# Mutating a minibinder against a histidine-containing phosphotransfer protein

The target is a histidine-containing phosphotransfer protein from commelinids.

Target sequence: SSTRKRHPNRPPRPAGAGGRLSPVRRLPAGHLDEQFRQVEDLQDEASPNFVEEVVVVFFKDSGRLISNLEQALEKYPRDFNRWDAYMQQLKGSCSSIGASRMKNECMSFRDNCGQRSVEGCMGSLQKLKREHAILRQKLESYFQLLRQVGPAGAATRPAM

Starting binder sequence: SDEEDEEILEVALELVPDPEAFKNLSPKQKKRLARQLKFLADQIKSDGSEERFERFAEIVKNNHRGVFPSDEAIEEFVRALL

Predicted structure:
Amino acid sequence: SSTRKRHPNRPPRPAGAGGRLSPVRRLPAGHLDEQFRQVEDLQDEASPNFVEEVVVVFFKDSGRLISNLEQALEKYPRDFNRWDAYMQQLKGSCSSIGASRMKNECMSFRDNCGQRSVEGCMGSLQKLKREHAILRQKLESYFQLLRQVGPAGAATRPAM
Amino acid sequence: SDEEDEEILEVALELVPDPEAFKNLSPKQKKRLARQLKFLADQIKSDGSEERFERFAEIVKNNHRGVFPSDEAIEEFVRALL
Repeated sequence: SSTRKRHPNRPPRPAGAGGRLSPVRRLPAGHLDEQFRQVEDLQDEASPNFVEEVVVVFFKDSGRLISNLEQALEKYPRDFNRWDAYMQQLKGSCSSIGASRMKNECMSFRDNCGQRSVEGCMGSLQKLKREHAILRQKLESYFQLLRQVGPAGAATRPAM
Repeated sequence: SDEEDEEILEVALELVPDPEAFKNLSPKQKKRLARQLKFLADQIKSDGSEERFERFAEIVKNNHRGVFPSDEAIEEFVRALL
């Protein structure tokens, strides 16, 4: 491609500019906890897309689990144990990347399974689907921002 | 470096038939590789499903294909971490 991301005439940035990546990673406030930062700390220059790839897998997995649960709600009405098993898996997936709002809705669904409340389960599921869509949008925007600024420019965003 | 990082690297070295690719990694890159592999192994252990195994093997393929000689070697390595 002919994008001019390379400036070979520019001197290398000095070592010691802590936070050479974006000075503020525009993480969605309240949607992610510190586990997400731990996932981000795993990425390096040899694996420059690691975090995005983990997130892509998370959304593929969570989308599949939600879809399977919705089918189970239709196919196995009031089988709370079966429904709960899908939510246990989804809760674990949320914990692994720090998706705290989604995790809370998984926990709410599981509480409603324990109370055998179909209406409560359906309400929690709708909230979970909303949080899933919000997080997906915010993380897609975050990764688009990272691609625009690149590693060399991520440390400076004065127009904040 | 944690003892777990070193153990994961030792498993990776036994399963990688091209040790020259591995030797070209800097100490920091080796540490990151070990930590990434540990993260993925912990996720597989917590779920245990074949679908999660396949998804995490895909991450290793996408990020470390140059270290492993084939997709099959990656899959064997990820299974060995279980």

All structures and outcomes below are computed predictions, and none has been tested by experiment.

## Round 1: Q43N and R52T

The starting design is the first incumbent. Its Q43, in helix 3, hydrogen-bonds to target S96, and its R52, in helix 4, forms a salt bridge with target D61. Carrying Q43N and R52T, the modelled complex appears about as stable as before, so neither is kept.

N43 preserves the hydrogen bond, while T52 only grazes target D61 and binder R55 loses its bridge to that residue. Those salt bridges seem dispensable here, although one mutation could be masking the other.

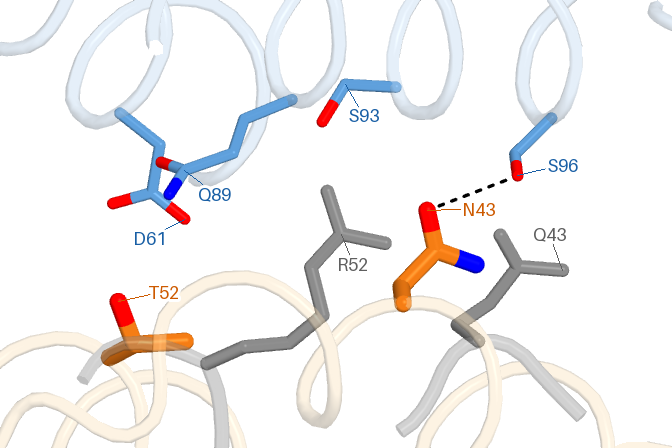
Q43N and R52T, with old side chains in gray, new ones in orange, and target D61, Q89, S93 and S96 in blue. The close-ups each come from a single predicted structure, whose polar contacts are dashed; some don't hold up in repeat predictions, and the text doesn't count them.

## Round 2: S46I

Binder S46, in helix 3, has no lasting contact with the target. S46I leaves the predicted hold on the target much tighter and becomes part of the incumbent.

I46 rests against target Q89 and G92, and binder D47 now meets Q89 too. Glycine has no side chain, so G92 probably leaves a hollow on the target helix that isoleucine can cover better than serine.

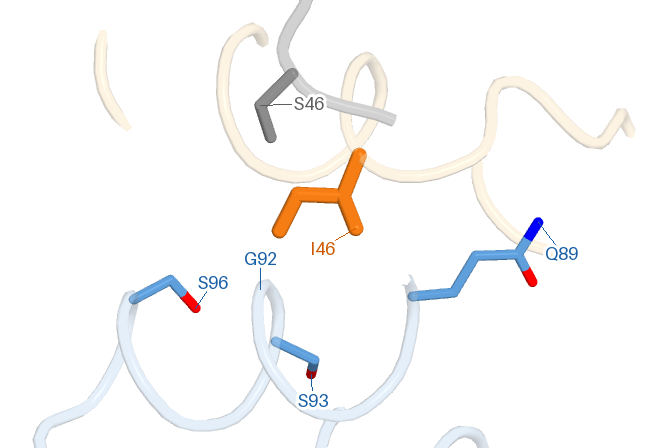
S46I beside target Q89, G92, S93 and S96.

## Round 3: D47L

Next along helix 3, binder D47 forms a salt bridge with target R64 and lies against target Q89. D47L is predicted to be strongly unfavorable for binding and is dropped.

Leucine touches target Q89 and S93 but cannot pair with an arginine, and binder R55 loses contact with target K60. Nonpolar packing seems a poor substitute for charge on this polar patch.

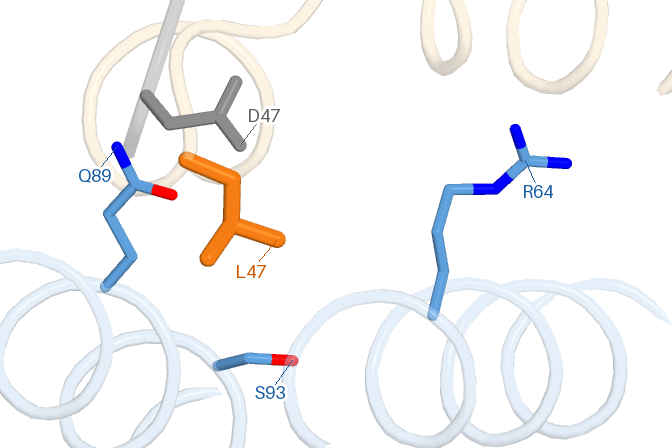
D47L with target R64, Q89 and S93.

## Round 4: D47Q

The same aspartate, partner to target R64 and Q89, now becomes a polar but uncharged glutamine. According to the prediction, D47Q makes the binder far worse at holding the target, so D47 stays.

Q47 hydrogen-bonds to target S93 in place of both earlier contacts. Polarity alone appears insufficient, which suggests that aspartate's charge or compact shape matters.

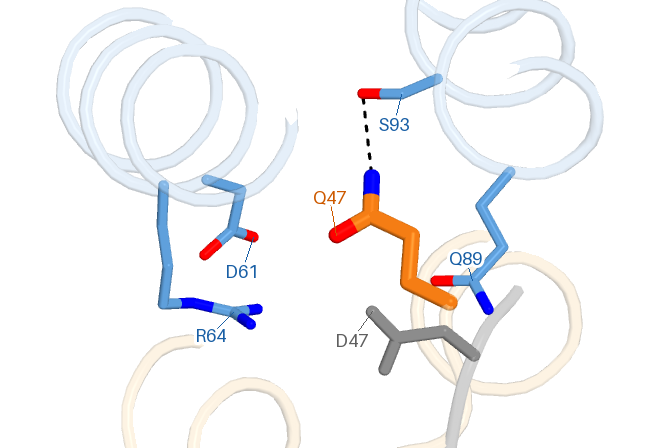
D47Q with target D61, R64, Q89 and S93.

## Round 5: F56R

Binder F56, in helix 4, sits against target V57. Applied to the incumbent, F56R favors predicted binding and is carried forward with S46I.

R56 keeps the V57 contact and adds a salt bridge to target D61. Arginine plausibly suits this boundary because its hydrocarbon stem can cover the valine while its tip reaches the acid. Nearby, binder Q43 settles against target S96 and binder R52 gains a hydrogen bond to target S93, while binder D47 loses its bridge to target R64.

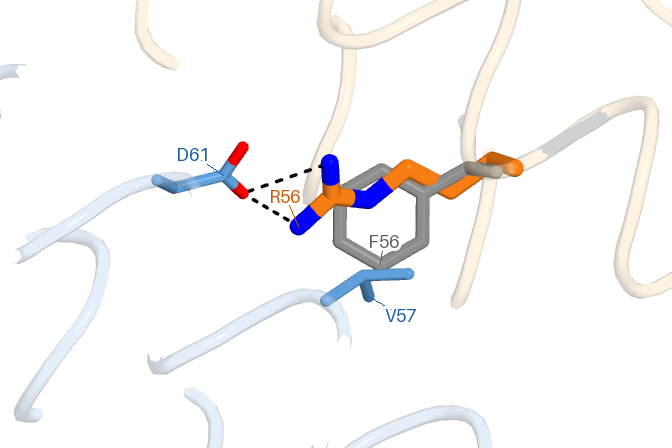
F56R beside target V57 and D61.

## Round 6: Q43A and D47T

Binder Q43 both touches and hydrogen-bonds to target S96, and binder D47 contacts target Q89. With Q43A and D47T, the modelled complex appears far less stable than the incumbent, and both are discarded.

No reliable binding arrangement emerges. Alanine cannot make the side-chain hydrogen bond and threonine lacks the charge, so either or both could be responsible.

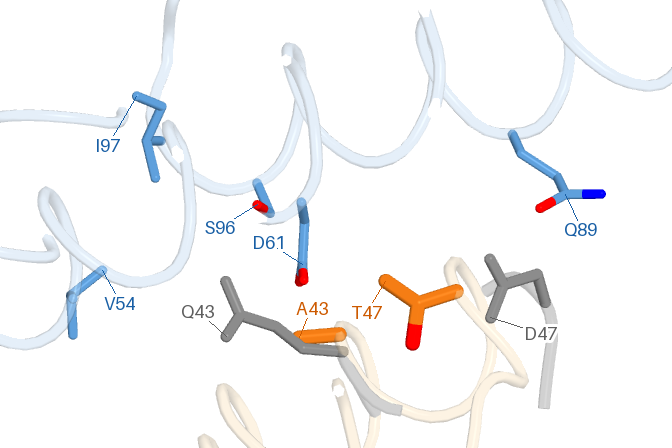
Q43A and D47T with target V54, D61, Q89, S96 and I97.

## Round 7: N63R

In helix 4, binder N63 touches target S47 and hydrogen-bonds to target E53. N63R leaves the computed hold much looser, and the incumbent stands.

The binder can no longer be placed with confidence. Arginine might seem a natural partner for a glutamate, but it may be too long for the space asparagine occupies.

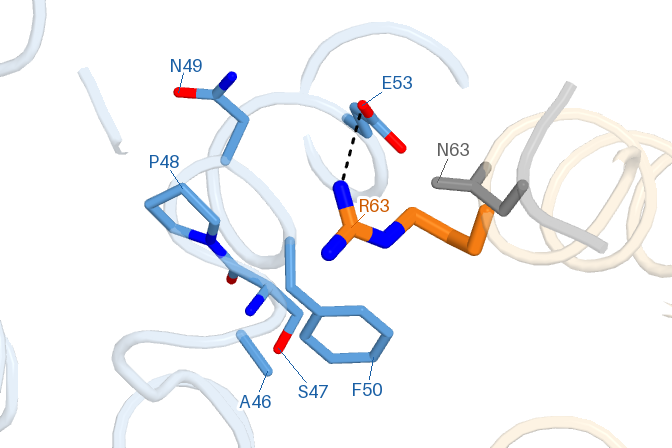
N63R with nearby target residues, including S47, F50 and E53.

## Round 8: A80K

Binder A80, in helix 5, makes no persistent target contact. A80K is predicted to be neutral for binding and is not adopted.

Lysine finds no partner on the target either, which probably accounts for the lack of effect.

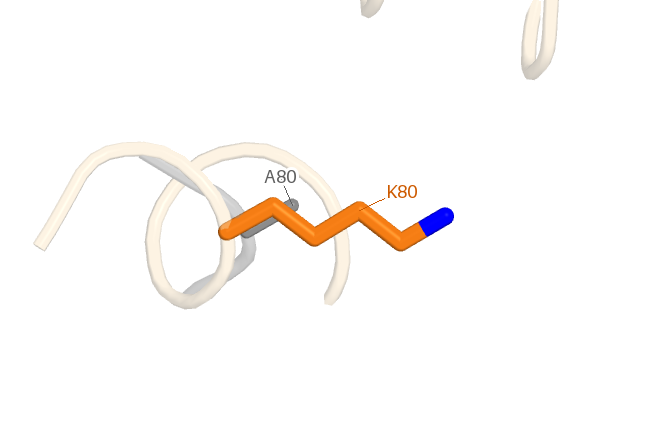
A80K, with the old binder overlaid on the new pose and no target residue near enough to draw.

## Round 9: D47L and P69K

Binder D47 touches target Q89, whereas P69 lies in a binder loop off the interface. According to the prediction, D47L with P69K makes the binder worse at holding the target, so the pair is set aside.

L47 makes a backbone hydrogen bond with target Q89, and K69 stays out of contact. Binder I46 loses its packing against Q89, and binder R52 its bond to target S93. These losses may explain the decline, though this round cannot separate the mutations.

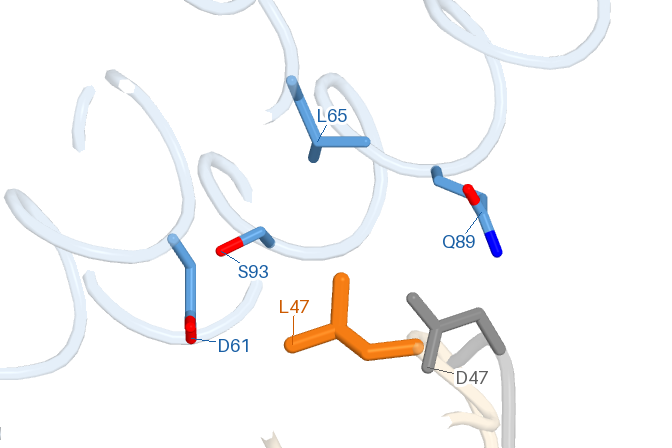
D47L with target D61, L65, Q89 and S93.

## Round 10: D47L and A80K

Binder D47, which lies against target Q89, now changes along with the non-contacting A80. Applied to the incumbent, D47L with A80K strongly disfavors predicted binding, and neither is kept.

L47 again makes the backbone bond with Q89, binder R52 again lets go of target S93, and K80 remains unengaged. The contacts do not explain why the penalty exceeds that of round 9.

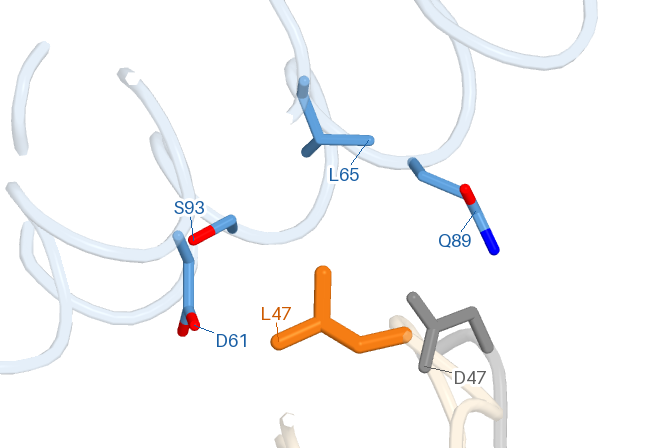
D47L near target D61, L65, Q89 and S93.

## Round 11: D47L

Here binder D47, still touching target Q89, is mutated alone in the incumbent containing R56. Carrying D47L, the modelled complex appears less stable, and aspartate is retained.

The backbone bond with Q89 recurs, as does the loss of the bond between binder R52 and target S93. D47L therefore suffices for a predicted penalty even with no salt bridge to target R64 to break. Aspartate may help organize the polar side chains around it.

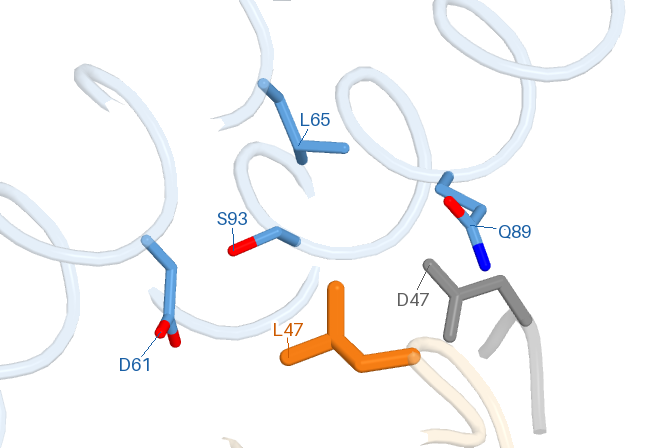
D47L and the surrounding target residues D61, L65, Q89 and S93.

## Round 12: L15F and A80K

Neither L15, in binder helix 1, nor A80 has a steady partner on the target. L15F with A80K leaves the predicted hold about as it was, and the incumbent is unchanged.

Both new side chains stay off the interface. Binder N62 stops packing against target E53, apparently at little cost.

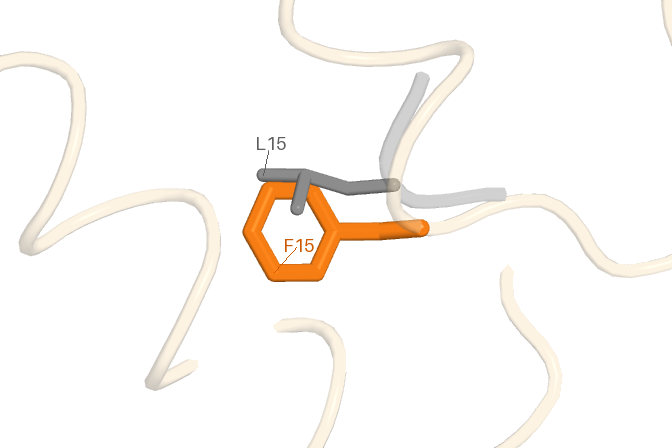
L15F, with no target residue close enough to show.

## Round 13: I46N

Binder I46 covers target Q89 and G92, and I46N substitutes a polar side chain of similar size. The mutation is predicted to be unfavorable for binding, so isoleucine stays.

N46 makes no lasting target contact, and binder R56 slips off target V57. Since serine and asparagine both fail to engage this patch, nonpolar packing is the likely advantage of isoleucine.

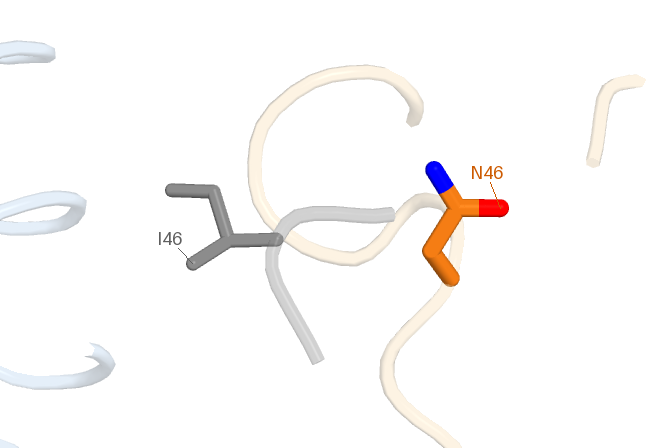
I46N, with the old binder superimposed on the new pose and no target residue within drawing range.

## Round 14: R52Y

Binder R52 lies against target D61, forms a salt bridge with it and hydrogen-bonds to target S93. According to the prediction, R52Y makes the binder much worse at holding the target, and it is rejected.

Tyrosine keeps only the packing against D61. Binder L40, D47 and R56 lose contact with target F50, Q89 and V57 respectively, although binder R32 gains a bridge to target D44. Threonine is tolerated here in round 1, alongside Q43N in an earlier design, so the bulky ring may matter more than the missing charge.

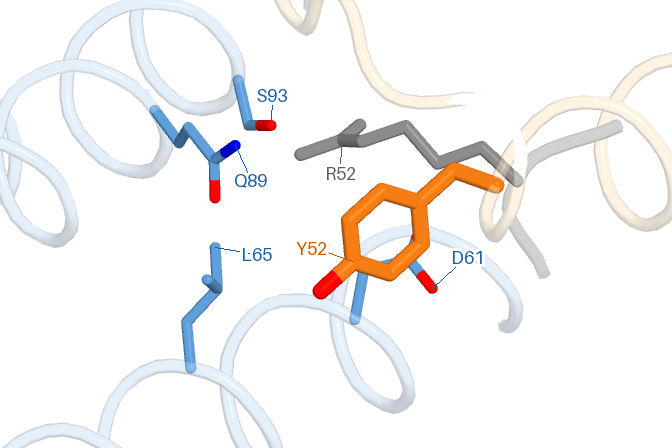
R52Y with target D61, L65, Q89 and S93.

## Round 15: Q36E

Binder Q36, in helix 3, nestles against target L42 and F50 and hydrogen-bonds to target S47 and the L42 backbone. Applied to the incumbent, Q36E heavily disfavors predicted binding and is dropped.

The resulting pose is too uncertain to read contacts from. Glutamate has nearly the shape of glutamine but cannot donate hydrogen bonds, and its charge is probably costly beside two nonpolar residues.

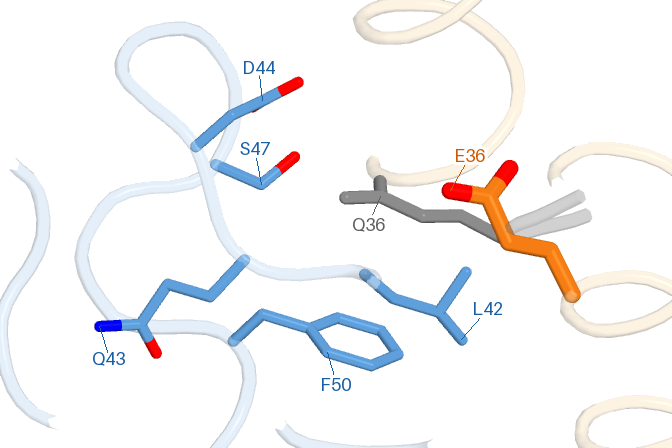
Q36E among target L42, Q43, D44, S47 and F50.

## Round 16: I59H

From helix 4, binder I59 packs among target F50, E53, V54 and V57. With I59H, the modelled complex appears far less stable than the incumbent, so I59 remains.

This variant also lacks a dependable placement on the target. A flat, polar histidine ring is likely a poor match for this largely hydrophobic surface.

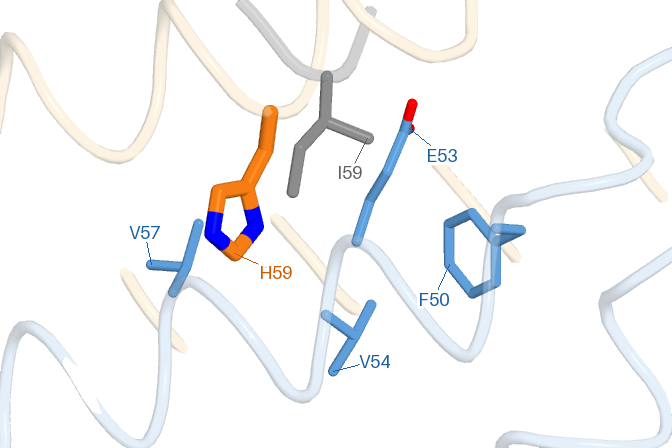
I59H with target F50, E53, V54 and V57.

## Round 17: R35V

In the incumbent, helix 3 residue R35 only brushes target L42. R35V leaves the expected hold much looser and is not kept.

Binder V35 meets target F50, and the pose moves. Binder K28 picks up target D41, L42 and D44, while binder R32 loses its contacts with D41 and D44 and binder Q36 its bond to the L42 backbone. The shift probably causes the damage, which suggests that even a lightly engaged residue can influence how a helix sits.

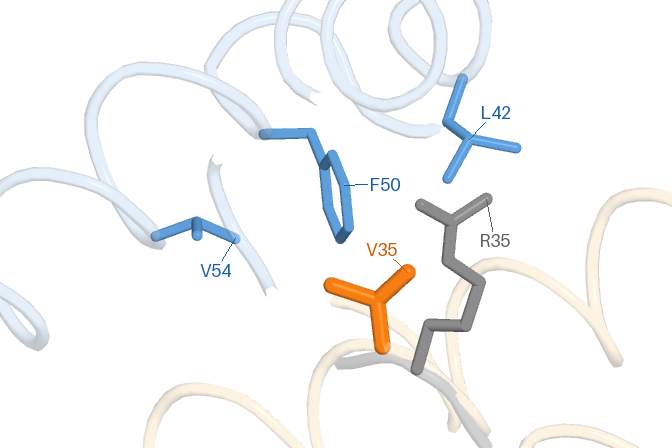
R35V with target L42, F50 and V54, the old binder overlaid on the new pose.

## Round 18: L15F and P69K

Binder L15 in helix 1 and P69 in a loop both lack steady target contacts. Together, L15F and P69K are predicted to be favorable for binding, and both enter the incumbent.

Neither new residue engages the target, so the contacts do not explain the gain. An effect on the binder's own fold is possible, but neither mutation is tested alone and the credit belongs to the pair.

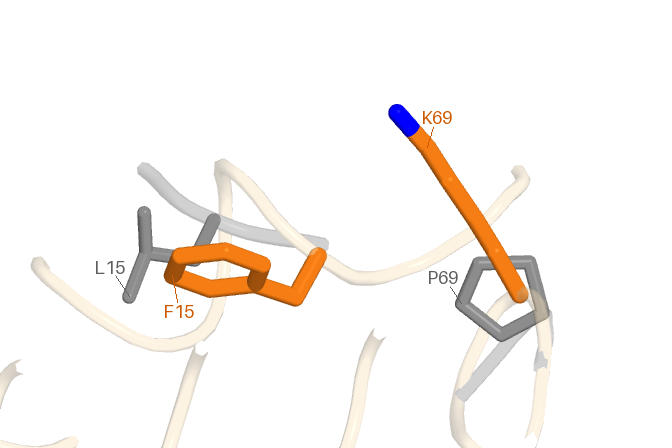
L15F and P69K, with no target residue near enough to appear.

## The final design

The best design overall carries L15F, S46I, F56R and P69K. It is predicted to bind far better than the starting design, with a confidently modelled interface.

Final binder sequence: SDEEDEEILEVALEFVPDPEAFKNLSPKQKKRLARQLKFLADQIKIDGSEERFERRAEIVKNNHRGVFKSDEAIEEFVRALL

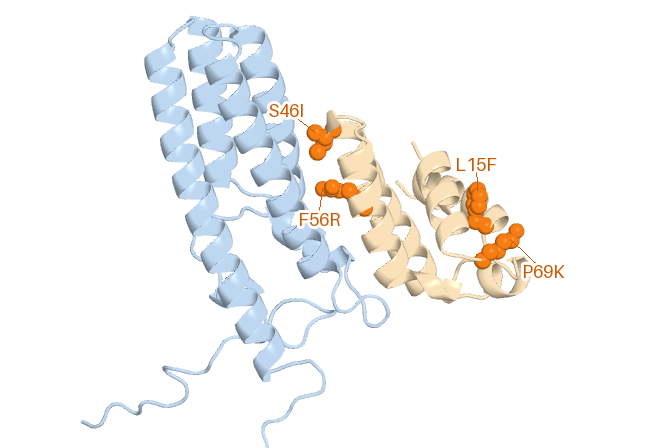
The whole final complex, with the target in pale blue, the binder in pale orange and the side chains that differ from the start as orange spheres.

## What this target wants from a binder

The predictions favor a hydrophobic center presented by binder helices 3 and 4. Binder F39, L40 and I59 together cover target V39, L42, F50, V54 and V57, while a nonpolar residue at binder position 46 extends the interface over target Q89 and G92.

Around that center, they favor neutral amides at binder positions 36, 43 and 63, which hydrogen-bond to target L42 and S47, to S96, and to E53, respectively. Arginine suits binder position 56, where it reaches both target V57 and D61, and aspartate is the preferred residue among those tried at 47. Binder R52 and R55 also pair with target D61, binder E51 pairs with target R64, and binder R32 bonds to the backbone of target D41.

In the binder, the predictions argue against polar replacements at 46 or 59, a negative charge at 36, loss of the aspartate at 47, tyrosine at 52, arginine at 63 and valine at 35. Away from the interface, they favor keeping F15 and K69 together.